Researcher: Which surface does the binder cover? The target is a DUF370 domain-containing protein from Clostridium, and the binder is a nanobody, numbered sequentially along its chain.

Target: MSKFLNIGSDNYISVNKVVVITQPSSAPIKRIIQKTKGNELIDCTKGRKMLSVIFTKDNKVILSPVNKQTLNKRLECLKNKL

Starting nanobody: QVQLVETGGGLVQAGGSLRLSCAASGNIFNIDIMGWFRQAPGKQRELVAAIDRDGSTDYADSVKGRFTISRDNTKGSVYLQMNSLKPEDTAVYYCAAYLVSRGGPATFYWGRGTQVTVSS

A model of the two together, with the target as the first chain:
């Protein structure tokens, strides 16, 4: 049983760290991305389009090339198995 | 550092209305974005609505036209007017604030949540 969420580009995060997965398309979320600096912003897109933004319990902002709906479905499946 | 307190949740019949309020205390002038998220039993927390300091908004598709977010920058308060409520809107609603300090890390703060229950 996996404890890790596949967020694309060979990147995984612990299921327990995920607070919310949202889209990067709105002005408020774009502002967050622009203002998050240093080691708090983790870009996992590897040159692909950014399709989702993940907020974590340790205040990281993670950029993923996998869309919100896909990540939420994966996360629900993992939590039901946990 | 801020603390967030939600009020206004409760039980309402389908088609009814509720107004959620969230009061921030502490360093409210660094609050850049405020918003409402919700979590139904067995589901992931999802964005409901967000509003930035300049008044730009974002809404989940499922609530567009029914919910309205607003904020009072001087009080550090955010509000969610919820109209035409459906049983599918039943969830714990969380207030969130994103603080940005100059040269330092940005931080999300979350409230304890308020229960909204919509009966058919």
């Amino acid at each position: 049983m996996s404890k890790f969420l596949n967020i694309g580009s060979d990147n995984y995060i612990s299921v327990n760290k995920v607070v919310v997965i949202t889209q990067p398309s709105s002005a408020p979320i774009k502002r967050i991305i622009q203002k998050t600096k240093g080691n708090e912003l983790i870009d996992c897109t590897k040159g692909r389009k950014m399709l989702s933004v993940i907020f974590t319990k340790d205040n990281k902002v993670i950029l993923s090339p996998v869309n919100k709906q896909t990540l939420n479905k994966r996360l629900e499946c993992l939590k039901n198995k946990l | 550092q801020v603390q967030l307190v939600e009020t206004g949740g409760g039980l309402v019949q389908a088609g009814g209305s509720l107004r959620l309020s969230c009061a921030a205390s502490g360093n409210i002038f660094n609050i850049d974005i405020m918003g409402w998220f919700r979590q139904a039993p067995g589901k992931q927390r999802e964005l409901v609505a967000a509003i930035d300091r300049d008044g730009s908004t974002d809404y989940a598709d499922s609530v567009k036209g029914r919910f309205t977010i607003s904020r009072d920058n001087t009080k550090g308060s955010v509000y969610l007017q919820m109209n035409s409520l459906k049983p599918e809107d039943t969830a714990v609603y969380y207030c969130a604030a994103y603080l940005v300090s100059r040269g330092g890390p940005a931080t999300f703060y979350w409230g304890r949540g308020t229960q909204v229950t919509v009966s058919s």

Modeller: It covers the target helix bearing P28, R31, I32 and K35, and nearby strands bearing V19, V20 and F55. The binder's D32, D52 and D54 pair with R31, while its I33, Y98 and F108 pack against I32. All structures and outcomes here are computed predictions, with nothing measured in an assay.

Researcher: What happens with the binder mutations I33->S, D52->Y and F108->L?

Modeller: This variant scores far below the starting design, and no reliable binding pose emerges. It gives up an acid facing target R31 and shrinks side chains packed against I32, so the loss has several possible causes.

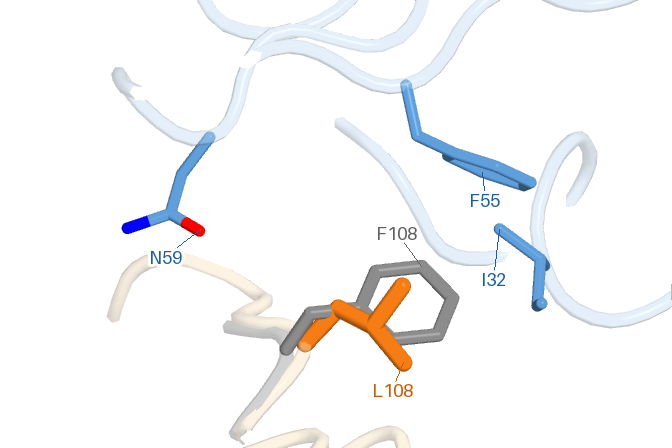
F108->L overlaid on the earlier pose near target I32, F55 and N59, with the old side chain gray, the new orange and the target blue. Each close-up shows one of several predicted models, with close polar atoms joined by dashes; the text counts only contacts that most of the models share.

Researcher: And D52->M, D58->N and F108->Q?

Modeller: They are predicted to be severely damaging, leaving the placement uncertain. Originally, D52 pairs with target R31, D58 hydrogen-bonds to S26, and F108 rests on I32 and F55. Removing charges and making a greasy contact polar could both matter.

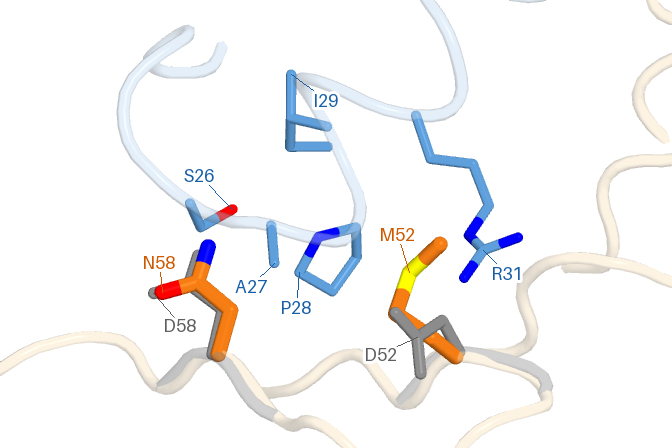
D58->N and D52->M overlaid on the earlier pose near target S26, P28 and R31.

Researcher: What about D32->N and I33->N in CDR1?

Modeller: The pair underperforms badly in silico, without a dependable pose. Neutral asparagine cannot reproduce D32's salt bridges to target R31 and K35, and is a polar substitute for I33 against P28 and I32.

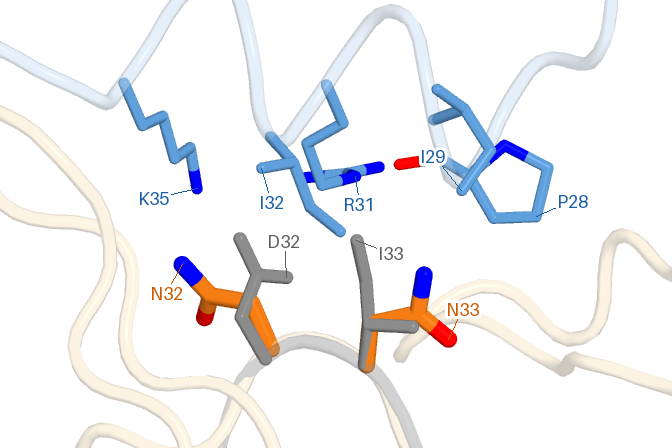
I33->N and D32->N overlaid on the earlier pose near target P28, R31, I32 and K35.

Researcher: How do I33->L and F108->I fare?

Modeller: They are expected to reduce affinity sharply, and the binder cannot be placed with confidence. Both positions stay hydrophobic, which suggests that shape matters around target I32.

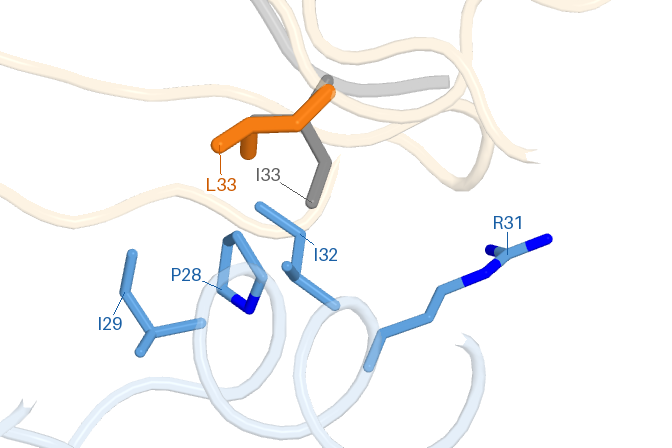
I33->L near target P28, R31 and I32.

Researcher: What do D32->E, R53->I and S56->N do?

Modeller: This variant outperforms the start in silico and becomes the working design. E32 keeps the salt bridge to target R31 but loses K35. In CDR2, I53 grazes R31 where arginine had no steady contact, and N56 packs on A27, which serine only brushed. Removing a positive charge near R31 may help, but no mutation can be credited separately.

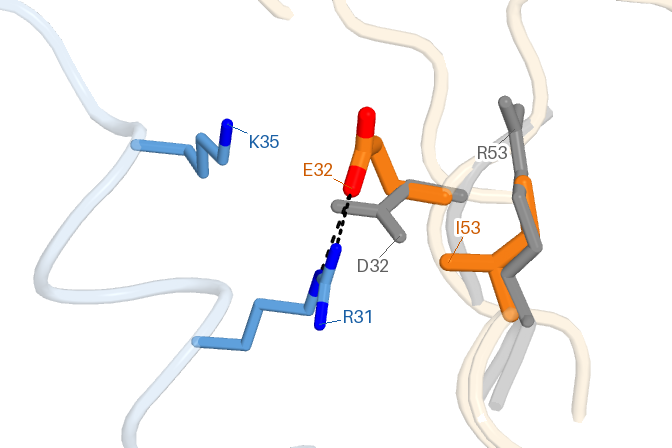
D32->E and R53->I near target R31 and K35.

Researcher: On that background, what about D52->E, D58->N and G104->E?

Modeller: The variant scores far below the working design and has no trustworthy pose. It lengthens the acid lying against target P28 and R31, neutralizes the partner of S26, and replaces a glycine whose backbone bonds to K37. Any of these could be responsible.

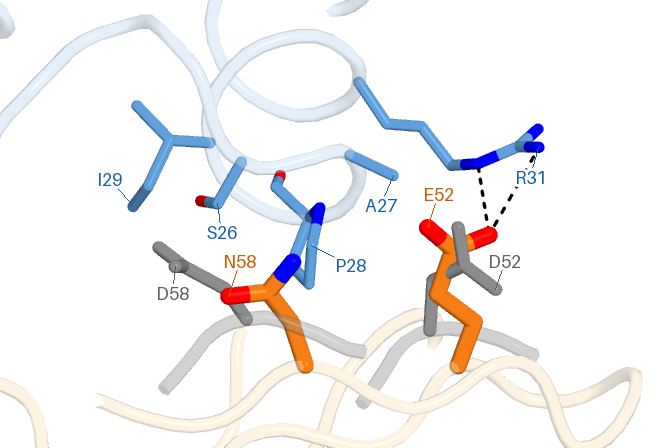
D52->E and D58->N near target S26, P28 and R31.

Researcher: And G104->A alone, in CDR3?

Modeller: It is expected to enhance affinity and joins the working design. The backbone bond to target K37 disappears, but binder P105 regains its packing on E40, and Y98 adds a hydrogen bond to the backbone of T36. Alanine may restrict the loop to a more suitable shape.

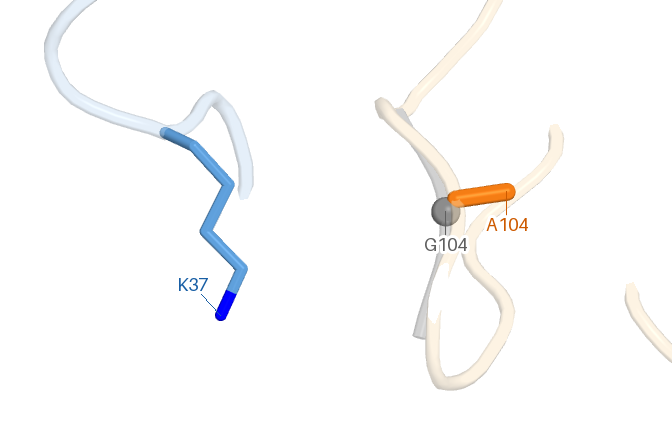
G104->A near target K37.

Researcher: How about D54->F, T57->I and Y98->T?

Modeller: Together they are predicted to be very damaging. F54 lies against target R31 without the aspartate's salt bridge. T98 hardly reaches I32 and loses tyrosine's hydrogen bonds to I32 and T36. Position 57 remains peripheral, so the other mutations are likelier causes.

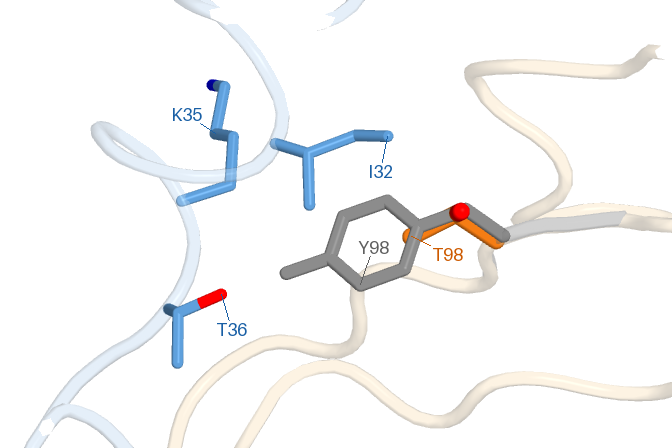
Y98->T near target I32, K35 and T36.

Researcher: What comes of Y98->H and R102->P?

Modeller: The pair is predicted to be advantageous, and both carry forward. H98 retains packing on target I32 without tyrosine's hydrogen bonds, and binder E32 now pairs with K35 as well. Position 102 has no steady contact before or after. Proline might stiffen CDR3, though its contribution is not isolated.

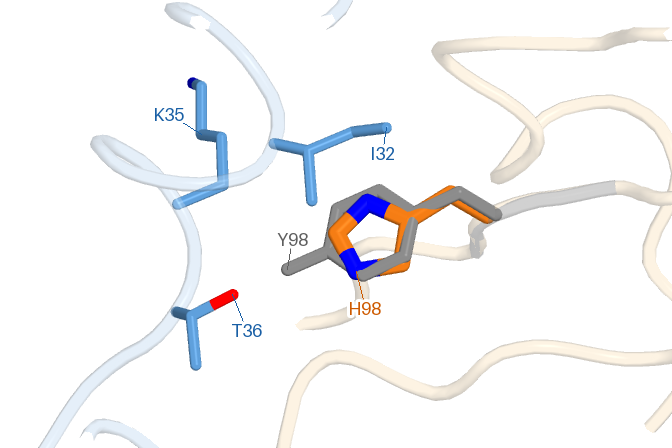
Y98->H near target I32, K35 and T36.

Researcher: What does D52->F do by itself?

Modeller: It underperforms by a wide margin in silico, with no convincing pose. Aspartate packs on target P28 and forms a salt bridge with R31. The ring removes that charge and may be too bulky.

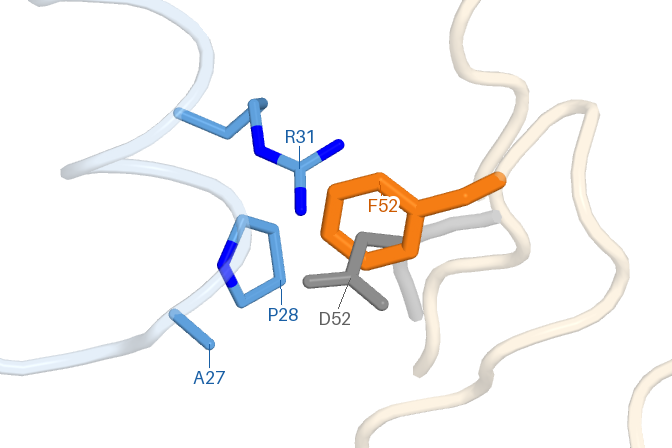
D52->F near target A27, P28 and R31.

Researcher: And I33->V?

Modeller: It scores above the working design and is adopted. Valine keeps contact with target R31 and I32 but leaves P28, which binder A50 now packs against. The smaller branched side chain may let the helix sit more comfortably.

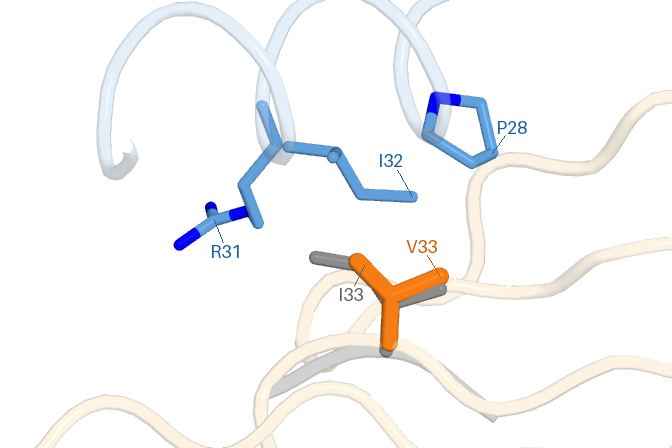
I33->V near target P28, R31 and I32.

Researcher: What about V33->L with I51->D?

Modeller: That is expected to reduce affinity greatly. L33 trades target R31 for P28, and binder D52 loses its salt bridge to R31. D51 drops isoleucine's faint contact with P28. Leucine may shift the helix, or the new charge may disturb the nanobody's fold.

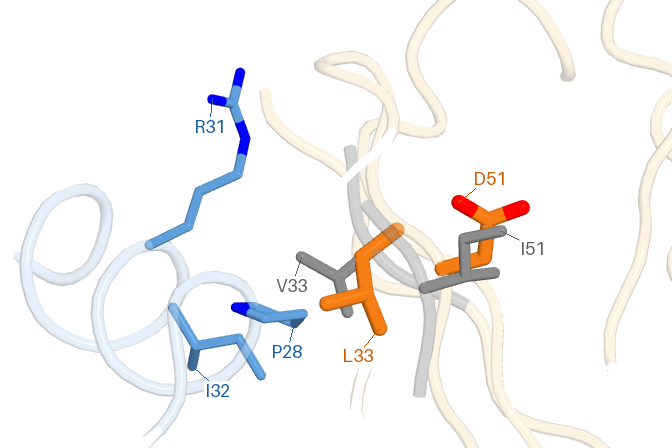
V33->L and I51->D near target P28, R31 and I32.

Researcher: How does I51->L compare?

Modeller: It is predicted to be tolerated, scoring about the same, so the working design keeps I51. Either side chain only skims target P28, consistent with a minor role in direct contact.

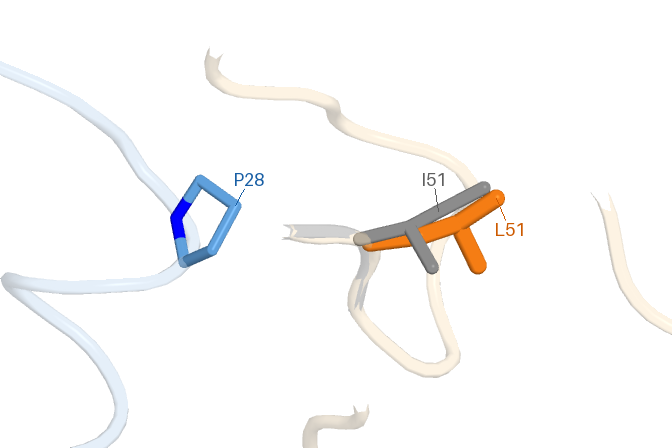
I51->L near target P28.

Researcher: And D58->R?

Modeller: It scores far below the working design. Arginine still packs on target S26 and P28, but hydrogen-bonds to Q23 instead of S26, and binder E32 loses K35. A long, positive side chain probably suits the edge of this basic helix poorly.

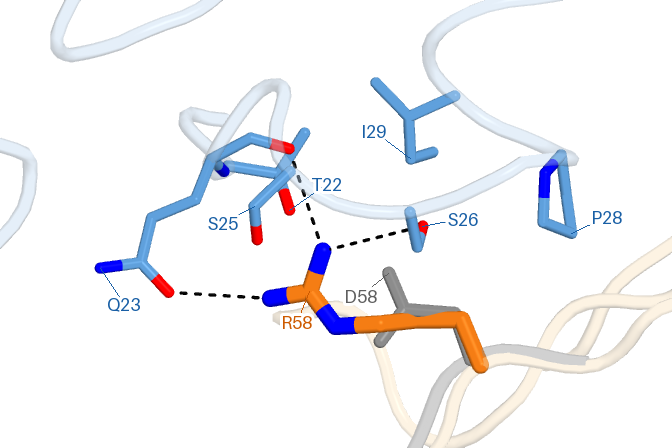
D58->R near target Q23, S26 and P28.

Researcher: What is the effect of D52->L?

Modeller: It underperforms in silico, though less drastically than phenylalanine. Leucine packs on target A27, P28 and R31, but the salt bridge is gone, as is binder E32's pairing with K35. The extra packing apparently cannot replace the charge.

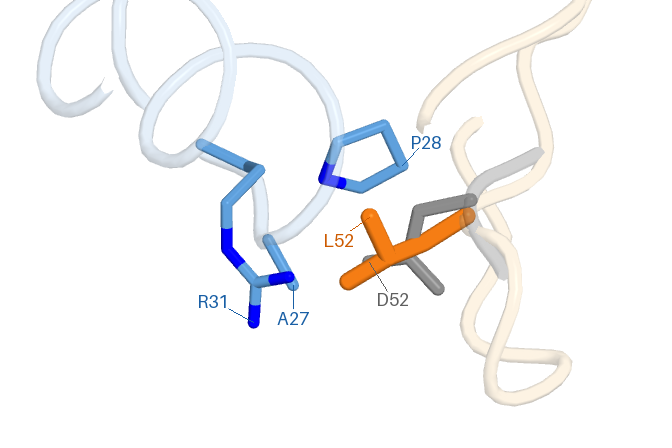
D52->L near target A27, P28 and R31.

Researcher: And H98->Q?

Modeller: It is expected to reduce affinity. Glutamine keeps the packing on target I32 and adds hydrogen bonds to that residue's backbone and to T36, while binder I53 loses R31. The contacts don't readily explain the decline, although a ring may fit better here.

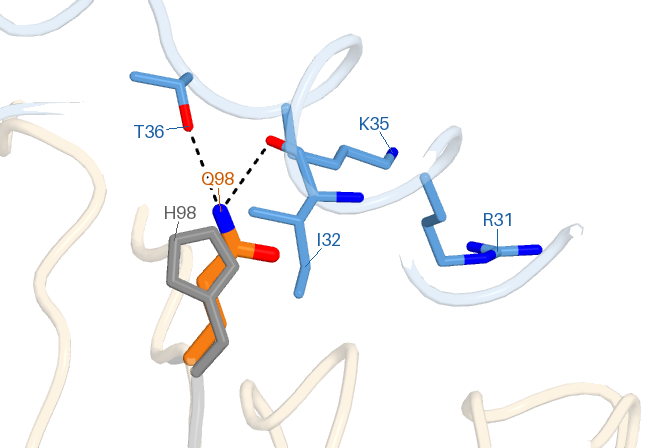
H98->Q near target I32, K35 and T36.

Researcher: Which design is best overall?

Modeller: The one carrying D32->E, I33->V, R53->I, S56->N, Y98->H, R102->P and G104->A. It scores far above the start, and its interface is predicted with confidence.

Final nanobody: QVQLVETGGGLVQAGGSLRLSCAASGNIFNIEVMGWFRQAPGKQRELVAAIDIDGNTDYADSVKGRFTISRDNTKGSVYLQMNSLKPEDTAVYYCAAHLVSPGAPATFYWGRGTQVTVSS

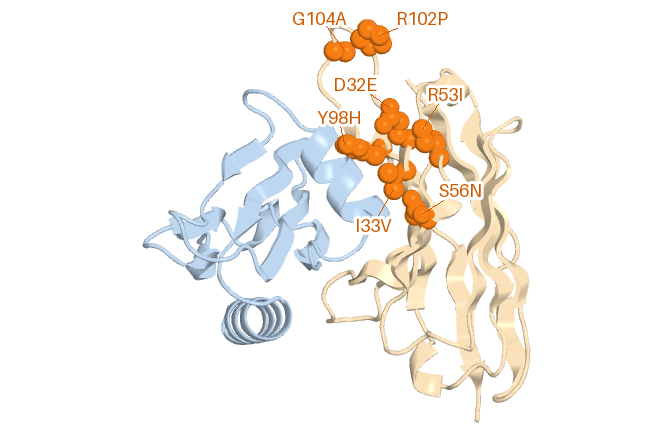
The final complex, with the target pale blue, the binder pale orange and the changed side chains as orange spheres.

Researcher: What does this target want from a binder?

Modeller: The predictions favor acids around target R31 and K35, supplied by binder E32, D52 and D54, plus D58 to hydrogen-bond with S26. The case for aspartate is clearest at 52 and 58, where single mutations isolate it.

Around target I32, they favor a compact valine at binder 33, a ring such as histidine at 98, and F108, which also reaches F55 but is only ever changed alongside other positions. In CDR3, alanine is preferred to glycine at 104. The framework's F37 and W110, never varied, cover target V20 and V19.

The predictions argue against swapping the acid at binder 52 for a hydrophobic side chain, placing a positive charge at 58 and, less certainly, using leucine or polar residues at 33. Extra hydrogen bonds at 98 do not by themselves promise better predicted affinity.